Designing a minibinder against a DUF4174 domain-containing protein

A tryptophan in a loop is the most distinctive residue of this site on the target, a DUF4174 domain-containing protein. Beside it lies a helix bearing methionine, glutamine and arginine side chains.

Target sequence: MKFVTSILFTALCATHVVASDADTIFLDVTPSTDIGAYEWQNRVLVVFANSDRDPRLQDQLAMINEEVEALRERDVVVAIDTNPAMKSKLRTTFRPHGFMILLIGKDGHKALRKPFPWDIREISRTIDKMPMRQQEMRQDN

Starting binder, 66 residues: DAERKFRGAVKNFLMFMKGAVDIVKEALEAGESEEEALKAGEANLEENKPLIVKALETIIKYLAEQ

Computed backbone of the complex, before any changes:
């Protein structure tokens, strides 16, 4: 009985952990990744760091992973670029200086730019002020 | 990519139209006159006009390229 109960609990927890919520919102960033592909589809949270070991990046990722559903509800996808040497299109477009986050609306406007980690609740509040988000919330019933 | 952007622009355009219609319906259900309900819907469209026009521009650009 304990063995079966433990297996079922582990499978349920693994299902929640593996539910791909984090995976479904994180983009596979390549040198050619272009924010324009997401216009009218998604809001984009872009996170730049000079290294995957940057403490500010780690803090920002921890906050994102705690609030994945809030981001998903708002059609947010996350683009992480930790390698300046890649010289990605994201970097030539936005020209970050070390750690930086950007929030891009569905209409392509730059709604927020911060050189430090930013709380997902504050990001969500910024999104909820957007005219398109207000109409989306009206349609959701 | 271009087709996906087109479909997104159409979806958002229709969302703005439905939002204005829903405002008219809600006003009528609240007992407002047809004239007042229509004014409320028109005000909503006017408020969102820059985004509506931008969505239409995306749509027109795609259709012209087909």
């Amino acid at each position: 009985m304990k063995f079966v109960t433990s297996i079922l609990f582990t499978a349920l927890c693994a299902t929640h952990v593996v539910a791909s919520d984090a995976d479904t919102i994180f983009l596979d960033v390549t040198p050619s990744t272009d924010i324009g592909a997401y216009e009218w589809q998604n809001r984009v949270l872009v996170v730049f760091a000079n290294s995957d070991r940057d403490p500010r990046l780690q803090d920002q990722l921890a906050m994102i992973n705690e609030e994945v559903e809030a981001l998903r509800e708002r059609d947010v996808v996350v683009a992480i670029d930790t390698n300046p040497a890649m010289k990605s299109k994201l970097r030539t477009t936005f020209r970050p200086h070390g750690f930086m986050i950007l929030l891009i609306g569905k209409d392509g406007h730059k709604a927020l730019r911060k050189p430090f980690p930013w709380d997902i609740r504050e990001i969500s509040r910024t999104i909820d002020k957007m005219p398109m988000r207000q109409q989306e919330m009206r349609q959701d019933n | 990519d271009a087709e996906r952007k087109f479909r997104g622009a159409v979806k958002n355009f229709l969302m703005f139209m439905k939002g204005a219609v829903d405002i008219v319906k809600e006003a009528l259900e609240a007992g407002e006159s047809e004239e007042e309900a229509l004014k409320a819907g028109e005000a909503n469209l006017e408020e969102n006009k820059p985004l509506i026009v931008k969505a239409l521009e995306t749509i027109i650009k795609y259709l012209a390229e087909q």

All structures and binding effects described here, however plausible, were computed rather than measured.

In the starting model, binder Ala9 and Asn12 on the first helix and Lys54, Ala55 and Thr58 on the second surrounded target Trp40. Farther along, the first helix lay against the target helix from Met132 to Gln139. Each variant was made by substitution in the best binder so far, called the reference, and compared with it.

The first variant changed alanine 43 to serine, and the predicted effect on binding was neutral. This second-helix position made no steady contact with the target before or after, so the added hydroxyl had no lasting partner there. The starting design remained the reference.

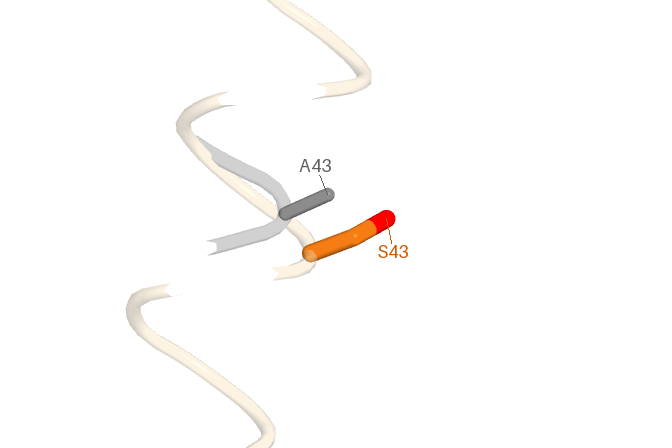
Alanine 43 to serine, with the old side chain gray and the new one orange; target residues, blue in other close-ups, are too distant to appear. Only one of the repeated predictions is pictured each time, with dashes for its possible hydrogen bonds; some don't hold up in repeat predictions, and the text doesn't count them.

With phenylalanine 16 to leucine, aspartate 22 to glutamate and alanine 55 to lysine, the modelled interface was far worse than that of the reference. Binder Phe16 had rested against target Met132 and Gln135, Asp22 had grazed target Arg138 and Gln139, and Ala55 had lain against target Trp40. The variant could not be placed reliably, so its contacts were unknown. Losing an aromatic ring or putting a long, charged chain beside the tryptophan could each have been responsible.

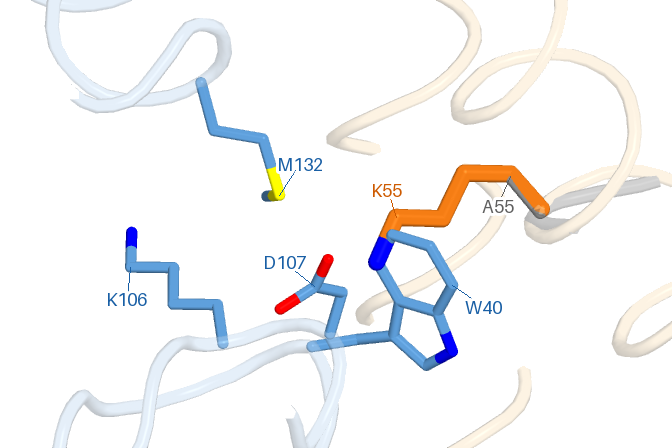
Alanine 55 to lysine, laid onto the reference pose, with target Trp40, Lys106, Asp107 and Met132.

The form carrying arginine 4 to methionine, asparagine 12 to glutamate and asparagine 48 to glutamine was predicted to perform worse than the reference. Binder Asn12 had hydrogen-bonded to the backbone of target Trp40. Glutamate traded that bond for a salt bridge with target Lys106, but also approached the like charge of target Glu136. Met4 lost most of the contact with target Gln41, position 48 stayed marginal, and binder Ile23 left target Arg138. Repulsion may have contributed, although no single cause was isolated.

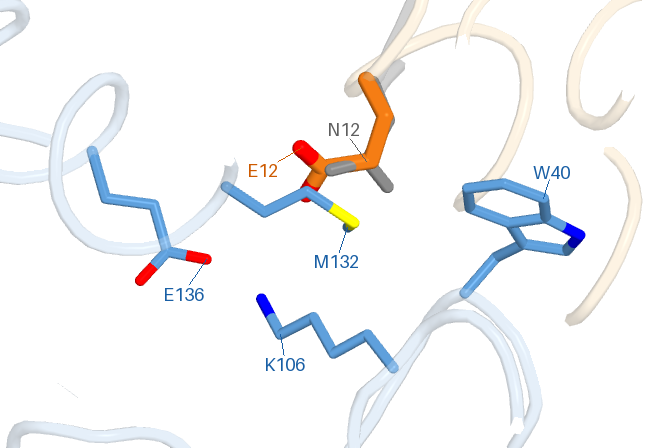
Asparagine 12 to glutamate, with target Trp40, Lys106, Met132 and Glu136.

In the isoleucine 23 to alanine mutant, predicted binding was diminished. From the first helix, isoleucine had packed against target Arg138, whereas alanine made no steady contact. The stem of an arginine offers nonpolar surface, which a methyl group was probably too short to cover.

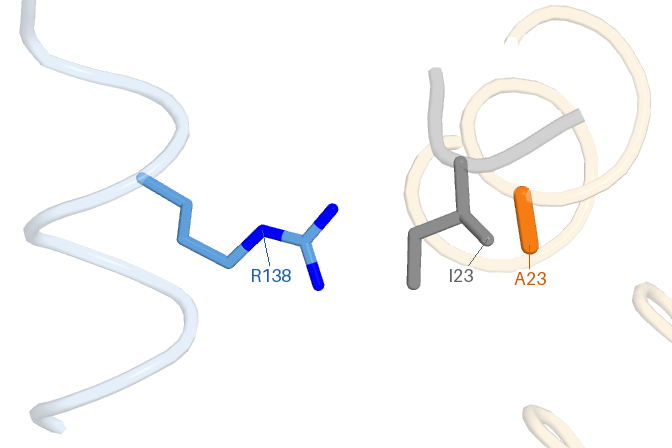
Isoleucine 23 to alanine, with target Arg138.

Arginine 4 to lysine, asparagine 12 to phenylalanine and lysine 18 to serine together had a favorable predicted effect. Phe12 gave up the backbone hydrogen bond but spread across target Trp40, Lys106, Met132 and Glu136. Lys4 still touched target Gln41, and Ser18 kept a hydrogen bond to target Gln139. Binder Lys5 exchanged its salt bridge with target Glu39 for a hydrogen bond to the backbone of Gly36, while some packing on target Asp107 and Arg138 was lost. No one substitution could be credited, and all three entered the new reference.

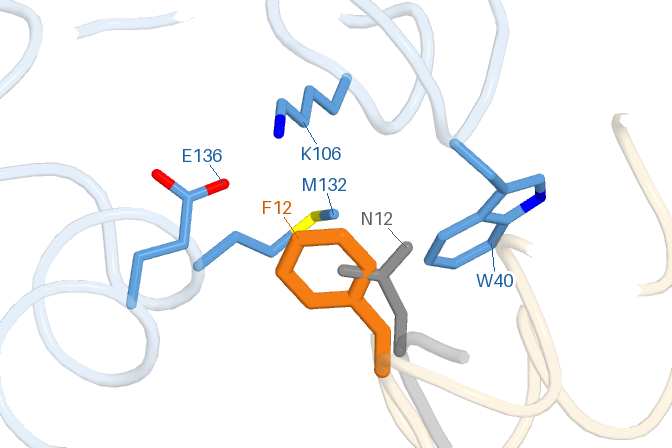
Asparagine 12 to phenylalanine, with target Trp40, Lys106, Met132 and Glu136.

For glutamate 26 to asparagine with alanine 55 to arginine, the computed interface was far worse. Binder Glu26 had formed a salt bridge with target Arg138, and Ala55 had touched target Trp40, but the variant yielded no dependable structure for comparison. Like the earlier Lys55 variant, it placed a long, positive side chain by the tryptophan, which suggested a shared cause without proving one.

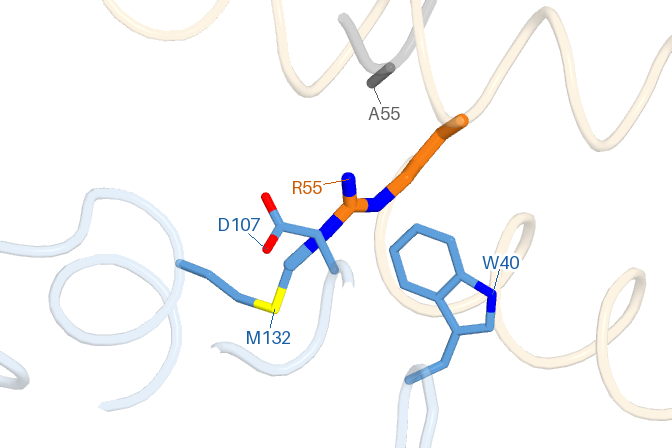
Alanine 55 to arginine, with target Trp40, Asp107 and Met132.

Against the target, the serine 18 to arginine form was expected to perform worse than the reference. Serine's hydrogen bond to target Gln139 gave way to simple packing. Binder Met15 gained a backbone hydrogen bond to that glutamine, and Lys54 regained packing on target Asp107, but these apparently did not compensate.

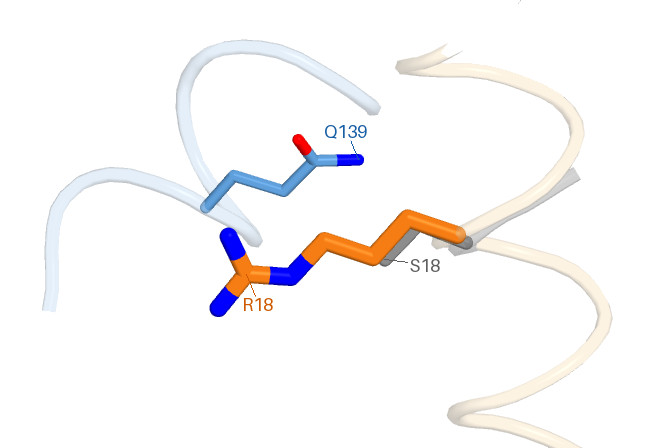
Serine 18 to arginine, with target Gln139.

Alanine 55 to isoleucine preserved predicted binding. The larger nonpolar side chain still lay against target Trp40, while binder Phe12 lost its contact with that residue. One contact may simply have displaced another, and the reference was unchanged.

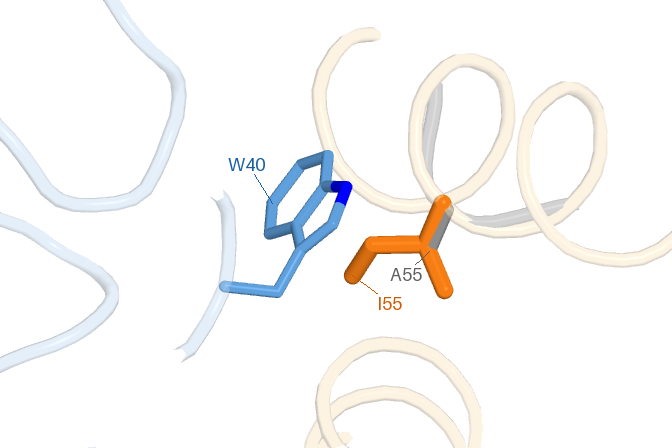
Alanine 55 to isoleucine, with target Trp40.

Glycine 19 to asparagine was neutral for computed binding. Glycine had only skimmed the target helix, whereas asparagine hydrogen-bonded to target Gln139 and to both the backbone and side chain of Gln135, and leaned on Arg138. Binder Ile23 returned to target Arg138, but Ser18 lost its bond to target Gln139. The richer contacts did not explain the flat result, and the reference stood.

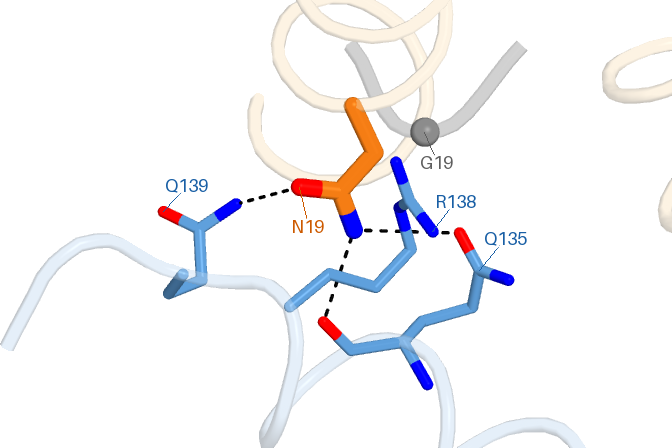
Glycine 19 to asparagine, with target Gln135, Arg138 and Gln139.

With glutamate 26 to serine, leucine 51 to phenylalanine and alanine 55 to isoleucine, the modelled interface was worse than that of the reference. Ser26 lost the salt bridge to target Arg138. On the second helix, Phe51 touched target Asp107, Pro131 and Met132 just as leucine had, and Ile55 stayed on target Trp40. Since Ile55 alone had been tolerated, a poorer fit of the rigid ring was one possibility, though inseparable from the other changes.

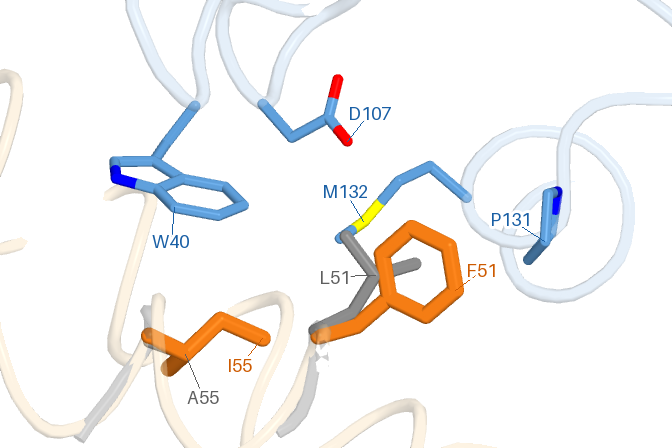
Leucine 51 to phenylalanine and alanine 55 to isoleucine, with target Trp40, Asp107, Pro131 and Met132.

The form combining glycine 19 to asparagine with alanine 55 to isoleucine was predicted to perform better, and it became the reference. Asn19 again bonded to target Gln135 and Gln139, Ile55 met target Trp40, and binder Ile23 regained target Arg138. This time binder Ser18 and Phe12 kept the contacts lost in the single variants, which may be why the pair achieved what neither substitution had alone.

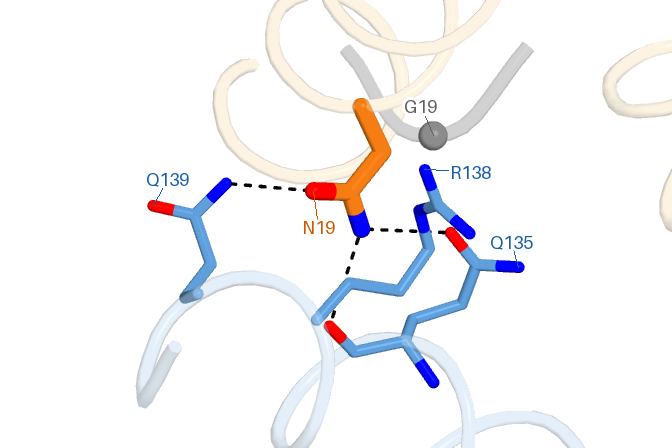
Glycine 19 to asparagine in the double variant, with target Gln135, Arg138 and Gln139.

In the lysine 5 to arginine mutant, predicted binding was preserved. Both positive side chains only brushed the target around Gly36, Glu39 and Gln41, so little seemed to depend on the choice. The reference kept lysine.

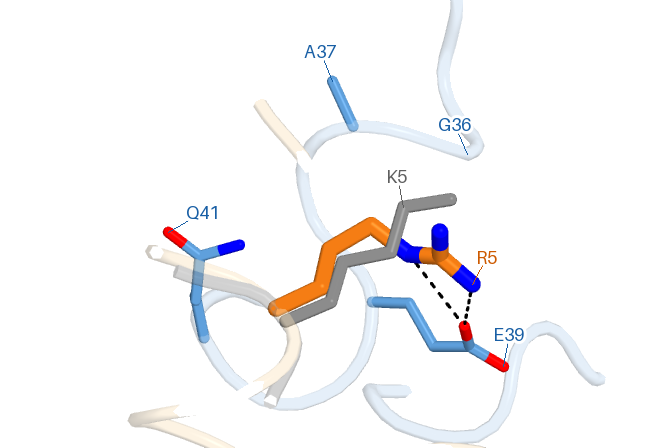
Lysine 5 to arginine, with target Gly36, Ala37, Glu39 and Gln41.

Aspartate 1 to asparagine with glutamate 26 to aspartate had a neutral predicted effect and was not retained. The binder's first residue lost a faint contact with target Ala37, and the shorter Asp26 no longer bridged to target Arg138. That salt bridge therefore appeared dispensable, at least in this background.

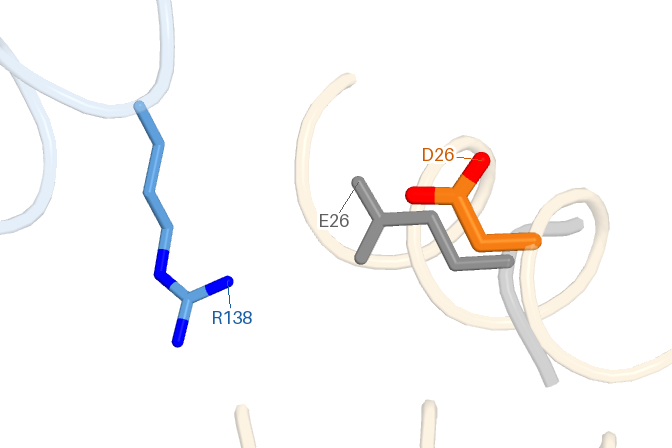
Glutamate 26 to aspartate, with target Arg138.

For asparagine 44 to methionine, the computed interface was about equal to that of the reference. Either side chain at this second-helix position scarcely reached target Gln135, and asparagine stayed.

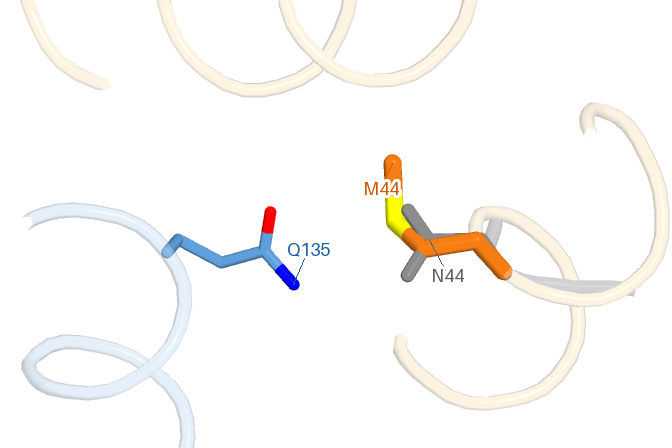
Asparagine 44 to methionine, with target Gln135.

Against the target, the phenylalanine 12 to alanine form was predicted to perform better, and it became the reference. The ring had touched target Trp40, Lys106, Met132 and Glu136, whereas alanine touched only Met132, which binder Met15 now reached as well. The smaller residue may have let its neighbors settle more closely, particularly with the bulkier Ile55 present. The earlier gain that included Phe12 had thus not shown that this position needed a ring.

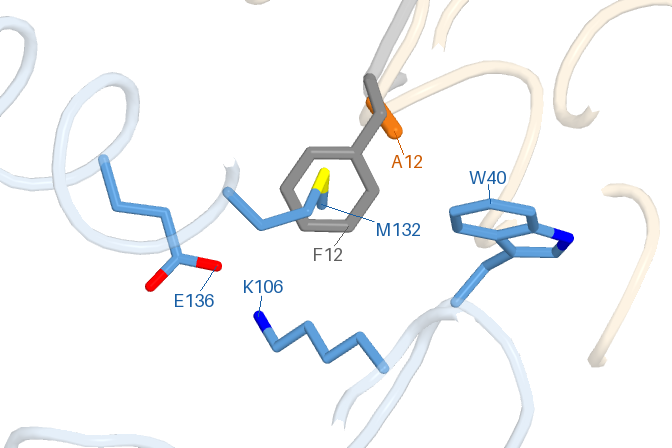
Phenylalanine 12 to alanine, with target Trp40, Lys106, Met132 and Glu136.

Asparagine 44 to methionine with valine 53 to glutamate left predicted binding about the same. Met44 now rested on target Gln135, to no evident benefit, while position 53 had no steady target contact in either form. Neither substitution was kept.

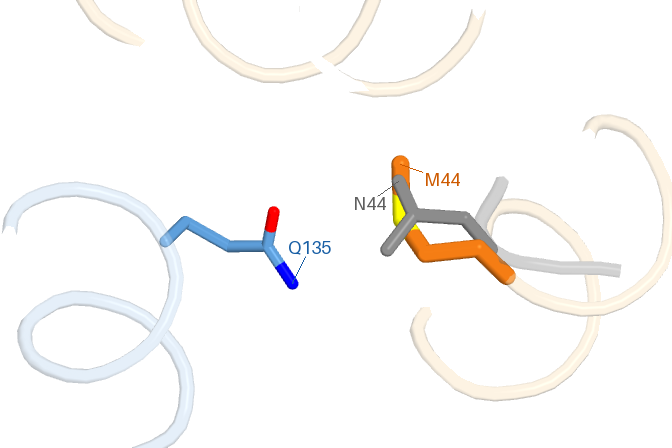
Asparagine 44 to methionine in the double variant, with target Gln135.

Asparagine 19 to glycine with leucine 51 to methionine was strongly unfavorable for predicted binding. Glycine removed the hydrogen bonds to target Gln135 and Gln139. Met51 kept leucine's contacts with target Trp40, Asp107 and Met132 and added Pro131, and binder Lys54 gained a salt bridge with target Asp107. Loss of the asparagine was the most visible explanation, although the more flexible methionine may have shared the cost.

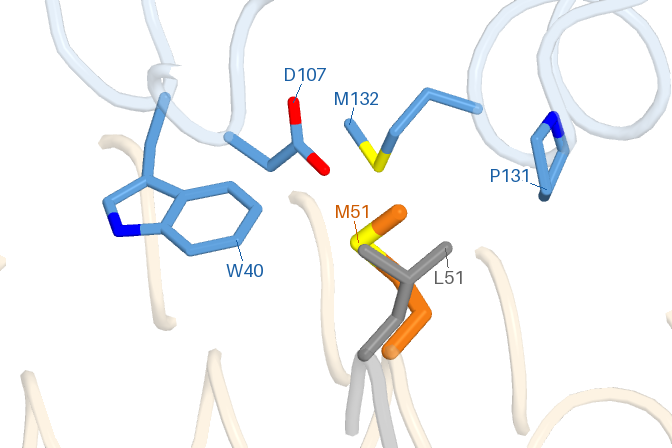
Leucine 51 to methionine, with target Trp40, Asp107, Pro131 and Met132.

The best design overall was therefore the Ala12 variant, which also differed from the start by Lys4, Ser18, Asn19 and Ile55. Its interface was modelled with confidence and predicted to be far better than the original.

Final binder sequence: DAEKKFRGAVKAFLMFMSNAVDIVKEALEAGESEEEALKAGEANLEENKPLIVKILETIIKYLAEQ

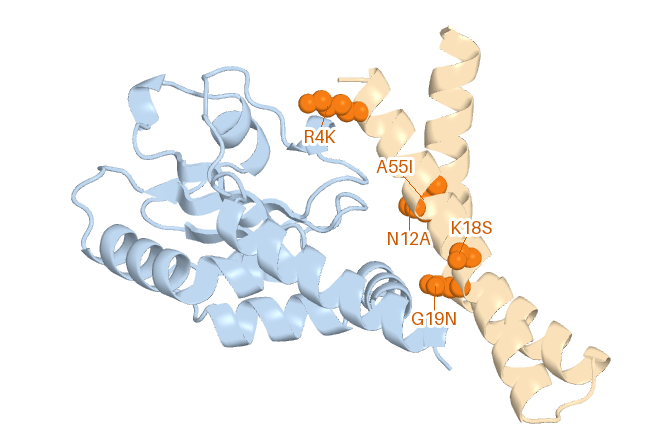
The final complex, with the target pale blue, the binder pale orange and side chains that differ from the start as orange spheres.

Taken together, the predictions favored a binder that enclosed target Trp40 with Ala9, Leu51, Lys54, Ile55 and a hydrogen-bonding Thr58, and covered target Met132 with the nonpolar Met15 and Phe16 beside a small residue at position 12. Along the target helix, they favored compact hydrogen-bonding side chains for the glutamines, namely Ser18 and Asn19, the latter helping when paired with Ile55. Target Arg138 was best met by the nonpolar bulk of Ile23, while its salt bridge to Glu26 seemed optional. The changes tried at binder positions 1, 5, 43, 44 and 53 mattered little. The predictions argued against arginine at 18 and alanine at 23 and, on the weaker evidence of combined substitutions, against long positive side chains at 55, glutamate at 12, and replacing Phe16, Asn19 or Leu51.